Q: A glutamate on one helix of my target, a bacterial GIY-YIG domain-containing protein, meets both an arginine and a glutamine of an antibody Fv.

Target: MDTWNVYMVRCSDSSLYTGIAMDVARRVGEHNTNDVLAARYTRARRPVTLVYQEKYDTRSEASIREYEIKQMGRKEKLMLLDAHLALK

Starting Fv: VH: QVQLVESGGGVVKPGGSLRVSCVVSGFNFNVYRMHWVRQAPGKGLEWVSSILNNGSIKNYAESVKGRFTISRDNAKNSLYLQMNSLRAEDTAVYYCARQGFGDGSLFAFDPWGQGTLVTVSS VL: QAVVTQPPSVSGAPGQRVIISCTGSGSNNLGGNSVHWYQQLPGTAPKLLIYGNNKRPSGVPDRFSGSKSGTSASLAITGLQAEDEADYYCQSFENSFVLVFGGGTKLTVL

A model of the two together, with the target as the first chain:
């Protein structure tokens, strides 16, 4: 069963970027080092650091959640980061 | 302590209108998608409506489209369901529910309120 | 139209194991979507029992377990107790954000 992840990275300008990936570590590496595969947003704002991750059993669920997070303002996204840290 | 408290239920005649409310506490309301679910007396659960955390996207069951409107006021930690053109089959306990996220809990409901009874009767 | 089917009732004696099925058909065959389970004790609001097919929220005993295979999901209850007498609902969703509950299963403890 494939695992899909919704993740956020903090960029060099302190902005937050949301994406989905099966392998988050590989994808964050691409954002930082691969000029073809990195998103334009993150490439322009390197380095990026993983700060948030949620796991899902399907790409569809991850995509729905990515959309929900992208509709949040910065304050709401920071509340997610705080809750994630509290759980660790 | 996480709490969801519904109110506004009552008796109304067919064709009438009623608004039910859900006041929440104990969590960051504005990061959660919220739902209404109803249960007619002696019957099963029926999903009614959902609203995205910022209010921008609303979804409705076919049985209520055009008659019910979901809304939220994040500053007041409140969720609403405006019910117009009410019918006898809308008689039910109306629950508000918080949608989960992460760890596979998307579209899972936890917690639920205790519900408010709406009776549509001549 | 999505249809999610549960047996209307199941029964078991104290200490036994019971299984409640949840089968999708029509537009929602459960194949790509997670299934969640709720317990509704008489006169109370539903409570989340199992989410994401097989995960238990904090406070739910491990004698409750869930599984999913193809178009079917199951809730298993082992070590059946009198307080398990309740209605049980499975629930899933569609690509269009339409949610659907099964019709519910009444569990009777004999």
């Amino acid at each position: 069963m494939d695992t899909w992840n919704v993740y956020m990275v903090r960029c060099s300008d302190s902005s937050l970027y949301t994406g989905i990936a099966m392998d988050v570590a590989r994808r964050v590496g691409e954002h930082n080092t691969n000029d073809v595969l990195a998103a334009r947003y993150t490439r322009a704002r390197r380095p990026v650091t993983l700060v948030y991750q949620e796991k899902y059993d399907t790409r569809s669920e991850a995509s729905i959640r990515e959309y929900e997070i992208k509709q949040m303002g910065r304050k709401e996204k920071l509340m997610l980061l705080d809750a994630h840290l509290a759980l660790k | 302590q996480v709490q969801l408290v519904e109110s506004g239920g009552g008796v109304v005649k067919p064709g009438g209108s009623l608004r039910v409310s859900c006041v929440v506490s104990g969590f960051n309301f504005n990061v959660y998608r919220m739902h209404w679910v109803r249960q007619a007396p002696g019957k099963g659960l029926e999903w009614v409506s959902s609203i995205l955390n910022n209010g921008s996207i609303k979804n409705y069951a076919e049985s209520v489209k055009g008659r019910f409107t979901i809304s939220r006021d994040n500053a007041k930690n409140s969720l609403y369901l405006q019910m117009n053109s009410l019918r006898a089959e809308d008689t039910a306990v109306y629950y508000c529910a918080r949608q989960g996220f992460g760890d596979g809990s998307l579209f899972a409901f936890d917690p639920w309120g205790q519900g408010t009874l709406v009776t549509v009767s001549s | 139209q999505a249809v999610v089917t549960q047996p209307p009732s199941v029964s078991g004696a104290p200490g036994q194991r019971v299984i409640i099925s949840c089968t999708g058909s029509g537009s929602n065959n459960l194949g790509g979507n997670s299934v969640h389970w709720y317990q509704q004790l008489p006169g109370t609001a539903p409570k989340l029992l199992i989410y994401g097919n097989n995960k238990r929220p904090s406070g739910v005993p491990d004698r409750f377990s869930g599984s999913k295979s193809g178009t079917s999901a199951s809730l298993a209850i082992t070590g059946l107790q009198a307080e398990d007498e309740a209605d049980y609902y499975c629930q899933s969703f569609e690509n269009s954000f339409v949610l659907v509950f099964g019709g519910g299963t009444k569990l009777t403890v004999l």

What surrounds it?

A: That is E68, on a helix with E61, I64, R65 and Y67, near a strand carrying K55 and Y56. All structures and outcomes here come from computation, not experiment. Binder residues carry VH or VL, unprefixed residues are the target's, and numbering is sequential along each chain.

Q: Is VH V31R in CDR-H1 worth it?

A: Not for binding; no real change is expected. Valine rests against E76 and M79, while the longer arginine reaches A83 instead. VH L52 loses Q71, and VH Q99 its hydrogen bond to E68. The starting design stays.

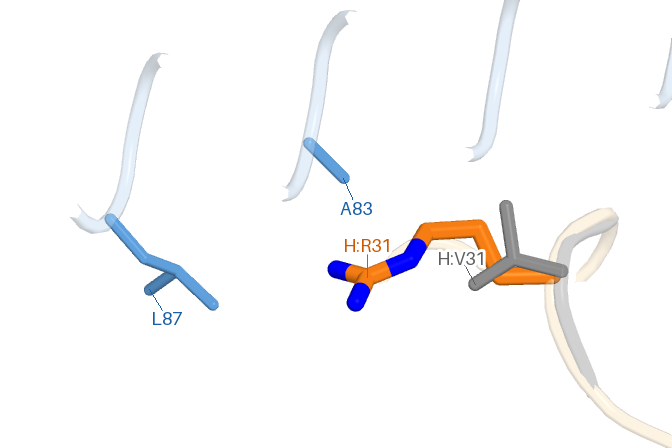
VH V31R near A83 and L87, with the old binder overlaid on the new pose, old side chain gray, new orange and target residues blue. Dashes in these pictures mark polar contacts in a single prediction; a bond that most other predictions lack is treated as absent in the text.

Q: Would VH N53F with VH D103P be a step backward?

A: Yes, predicted binding worsens sharply. VH N53 only grazes E68 and M72, while VH D103 pairs backbones with K55. Proline might disrupt that pairing, but the variant cannot be placed reliably, so the cause is uncertain.

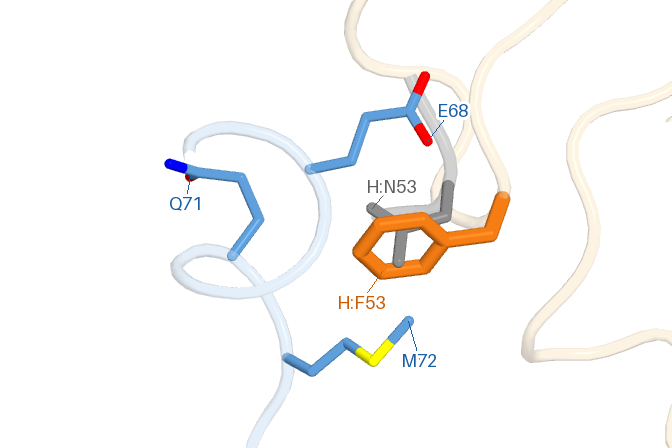
VH N53F with E68, Q71 and M72.

Q: Which way do VH I57V, VH F101M and VL S34N shift affinity?

A: Downward; it likely drops. The shorter valine largely loses Y67. Methionine keeps R65 and L80, and asparagine keeps a hydrogen bond to E61 while adding one to D57. Lost packing may matter, but no mutation is isolated.

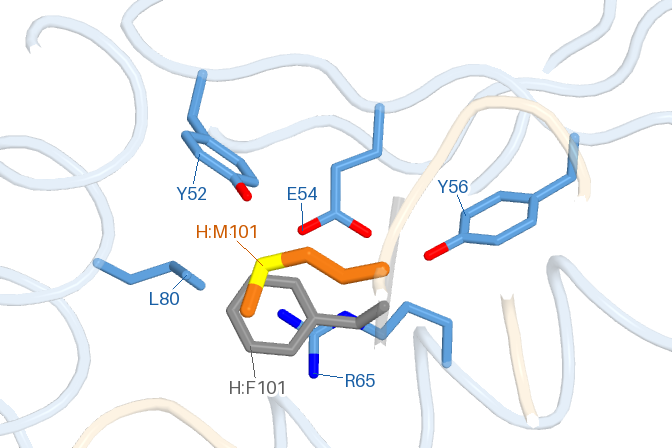
VH F101M with Y56, R65 and L80.

Q: Are VH L52I and VH F101Y worth making?

A: Not for binding, which is predicted to stay about level. Isoleucine keeps E68 and trades Q71 for Y67, while tyrosine adds E54 to R65 and L80. These conservative swaps seem tolerated together, but are not kept.

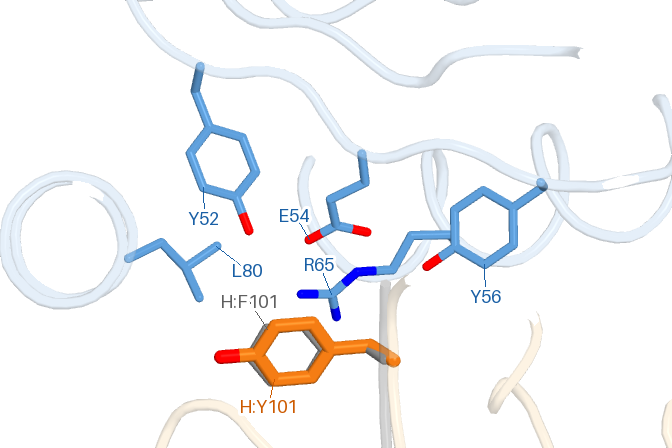
VH F101Y with E54, R65 and L80.

Q: Would VH F101L with VH F107W set the binder back?

A: Yes, modelled binding falls steeply, and no dependable pose emerges. In CDR-H3, leucine removes the ring against R65 and L80, and tryptophan enlarges the one against I64. Either could spoil the fit.

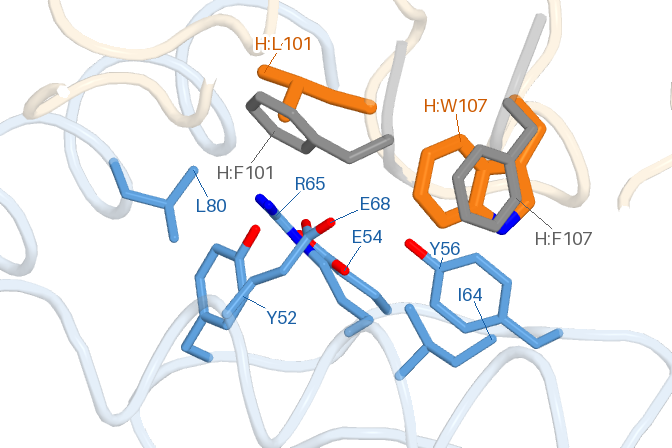
VH F101L and VH F107W with I64, R65 and L80.

Q: Where does affinity go with VH N54R, VH G102R and VH L106R?

A: Likely far down. Originally, VH N54 skims Q71, the VH G102 backbone hydrogen-bonds to Y56, and VH L106 nestles against Y56, E61 and I64. Bulky, charged arginines may not fit, though there is no trustworthy pose to check.

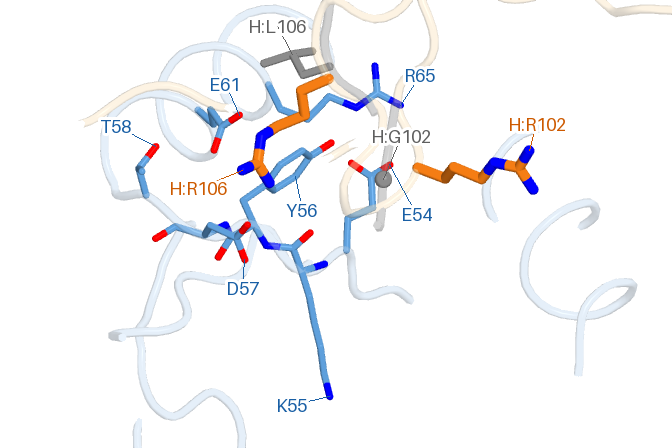
VH G102R and VH L106R overlaid on the earlier pose, with Y56, E61 and R65.

Q: I'm thinking about VL F97W in CDR-L3. Worth it?

A: Not for binding; little change is expected. The larger ring keeps I64 and also reaches Y67, without evident benefit. Phenylalanine stays.

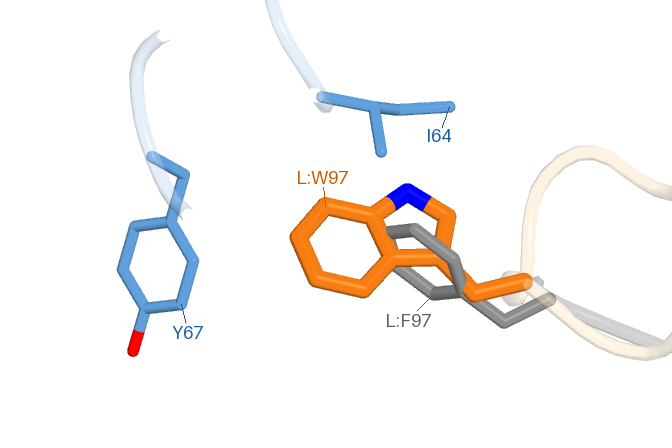
VL F97W with I64 and Y67.

Q: Would VH N53L with VH F101R lose ground?

A: Yes, computed binding weakens. Leucine settles against M72, which asparagine only brushed, but arginine puts a positive charge beside R65, where the ring used to pack. Repulsion is a plausible cause.

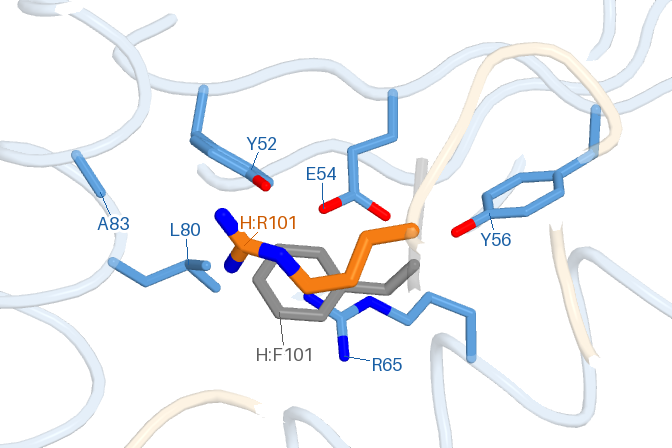
VH F101R with E54, R65 and L80.

Q: Predict how VH G104Y shifts affinity.

A: Upward; affinity likely rises. Glycine hardly reaches K55 and Y56. Tyrosine lies against both, plus T3 and D57, hydrogen-bonds to T3, and takes over the K55 backbone pairing from VH D103. Its ring seems to cover unused surface. This becomes the best design so far.

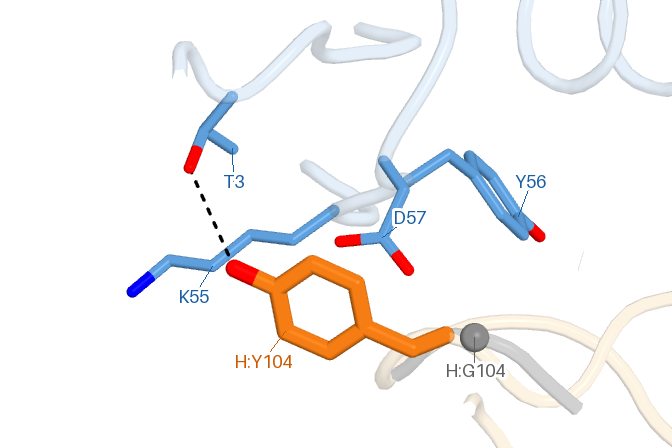
VH G104Y with T3, K55, Y56 and D57.

Q: Is it worth adding VL G32R and VL K55R?

A: Probably, yes; a gain in binding is predicted, and both are kept. VL position 32 only grazes T58 either way. VL K55 has by now lost its salt bridge to D57, and arginine restores it, perhaps through longer reach. VH F101 also moves from R65 to A83, H84 and L87, while VH G102 loses its Y56 bond and VH Y104 its T3 packing, so credit is hard to assign.

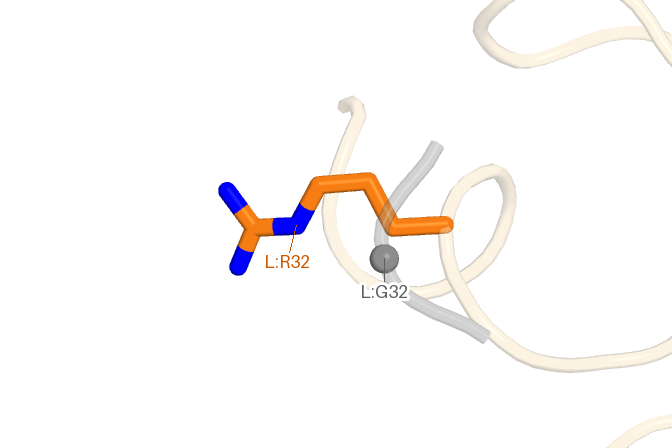
VL G32R, with no target residue near enough to draw.

Q: Would VH N28Y, VH N30M and VH Y104W be a step backward?

A: Yes, binding is predicted to worsen. The two CDR-H1 residues spread from M79 to A83 and E76. Tryptophan keeps the K55 pairing and swaps packing against D57 for a hydrogen bond, while VL F97 loses I64. These mixed changes do not clearly explain the drop.

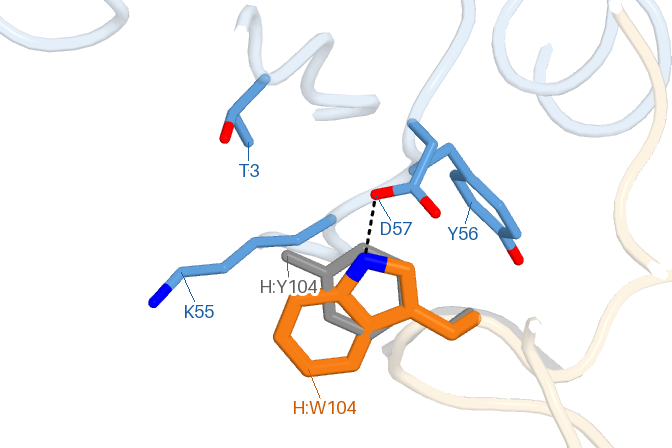
VH Y104W with K55, Y56 and D57.

Q: Which direction does affinity take with VH L52V?

A: Downward, most likely. This CDR-H2 leucine leans on E68 and Q71, whereas valine, apparently too short, holds no lasting contact. Neighbouring VH N53 also loses M72.

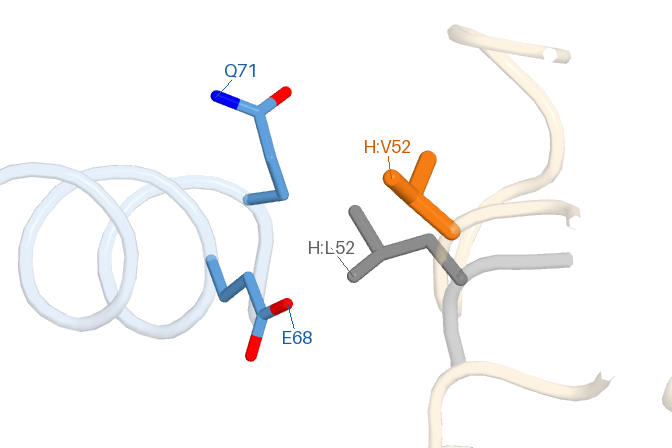
VH L52V with E68 and Q71.

Q: Is VH L106M worthwhile?

A: Probably not; binding is predicted to fall a long way. Methionine keeps Y56 and I64 but exchanges E61 for R65, and VH F101 slips back from A83 and L87 to R65. Leucine's branched shape seems to matter beyond being hydrophobic.

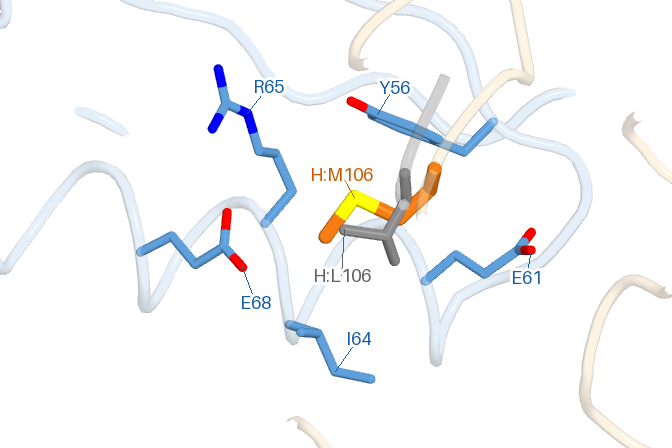
VH L106M with Y56, E61, I64 and R65.

Q: Would VH Y104V be a setback?

A: Yes, expected binding declines. Valine gives up the backbone pairing and the packing along K55, Y56 and D57, and merely brushes L87. CDR-H2 loses contacts with Q71 too, suggesting that the whole binder shifts.

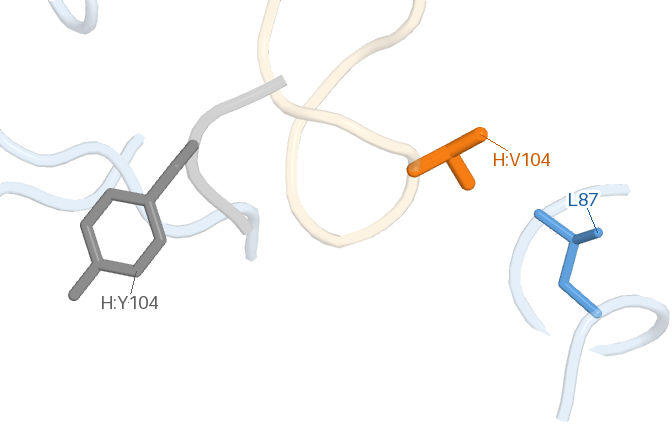
VH Y104V near L87, with the old binder overlaid on the new pose.

Q: How do VH N54G, VH S56I and VH D103Y move affinity?

A: Likely steeply downward. Beforehand, VH N54 and VH D103 hydrogen-bond to the backbones of Q71 and K55 respectively, and VH S56 scarcely meets Q71. Lost bonds or added bulk could be responsible, but the variant's placement is too uncertain to tell.

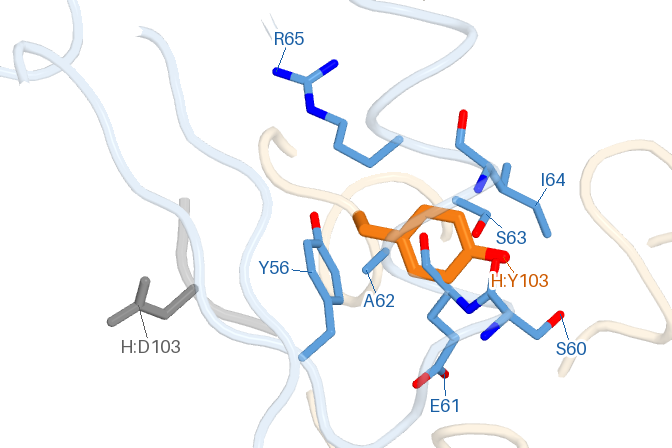
VH D103Y overlaid on the earlier pose, with Y56, E61, I64 and R65.

Q: Are VH D103S, VL N53Y and VL F93Y worth it?

A: Probably, yes; stronger binding is predicted, and all three join the best design so far. Serine keeps the bond to the K55 backbone and adds contact with E54, possibly easier without a negative charge. VL position 53 remains on the fringe of D57. VL Y93 gives up I64 but hydrogen-bonds to E61, as suits a hydroxyl facing a carboxylate. Elsewhere, VH N30 gains a bond to E76 and VH N54 loses its bond to Q71. Each mutation's share is unknown.

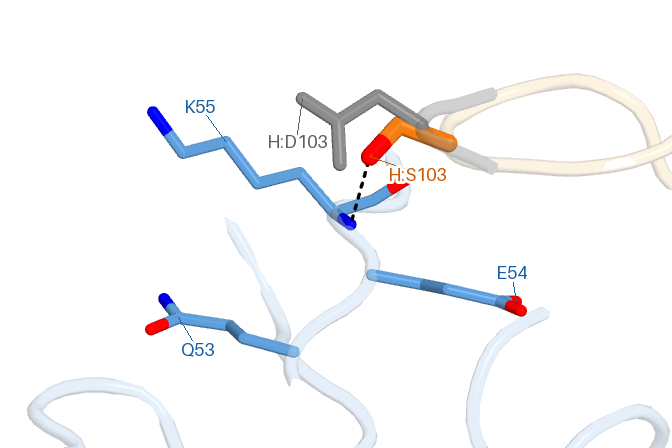
VH D103S with Q53, E54 and K55.

Q: Would VH Y104G be a step backward?

A: Yes, a large one for predicted binding. The K55 backbone pairing survives, but packing along K55, Y56 and D57 goes, as do the VH G102 bond to Y56 and the VL R55 salt bridge. The ring appears to steady its neighbours too.

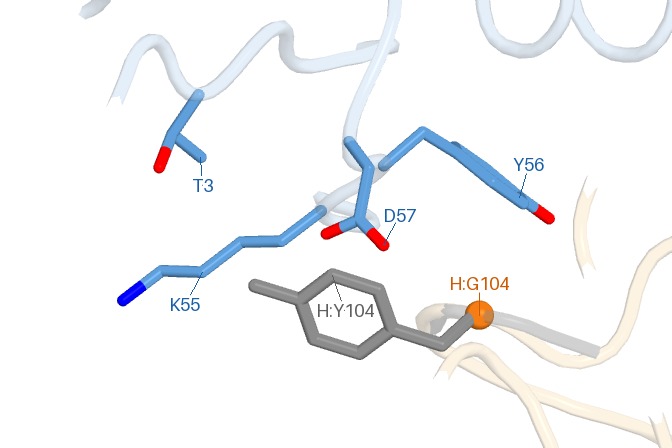
VH Y104G with K55, Y56 and D57.

Q: Which design comes out best overall?

A: The one with VH D103S, VH G104Y, VL G32R, VL N53Y, VL K55R and VL F93Y. It is predicted to bind far better than the start, with a confidently modelled interface.

Final Fv: VH: QVQLVESGGGVVKPGGSLRVSCVVSGFNFNVYRMHWVRQAPGKGLEWVSSILNNGSIKNYAESVKGRFTISRDNAKNSLYLQMNSLRAEDTAVYYCARQGFGSYSLFAFDPWGQGTLVTVSS VL: QAVVTQPPSVSGAPGQRVIISCTGSGSNNLGRNSVHWYQQLPGTAPKLLIYGYNRRPSGVPDRFSGSKSGTSASLAITGLQAEDEADYYCQSYENSFVLVFGGGTKLTVL

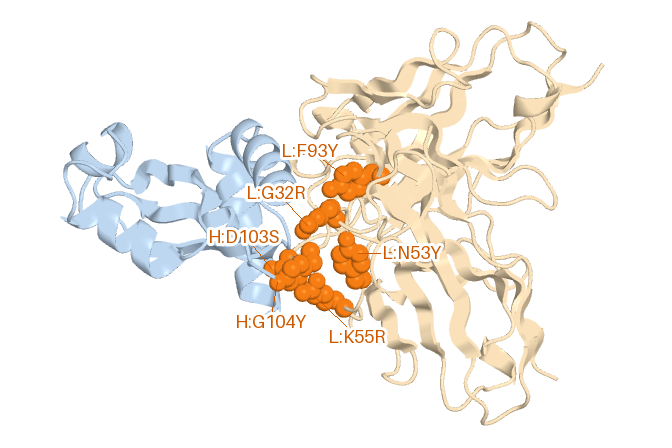
The final complex, with the target pale blue, the binder pale orange and side chains that differ from the start as orange spheres.

Q: What does this target want from a binder?

A: The predictions favor a close-fitting CDR-H3, most clearly tyrosine at VH 104 along K55, Y56 and D57, and leucine at VH 106 against E61 and I64. They also favor enough hydrophobic reach at VH 52 to meet E68. Combined mutations suggest an aromatic ring at VH 101 near L80, serine at VH 103, arginine at VL 55 for D57, and tyrosine at VL 93 for E61. VH R33 and VH Q99 hold E68 in the final model, though neither is varied, and VH F107 and VL F97 cover I64.

They disfavor shrinking VH 104 or VH 52, methionine at VH 106 and, less certainly, positive charge beside R65. Larger side chains tried at VH 31 and VL 97 reach new surface but bring no predicted gain.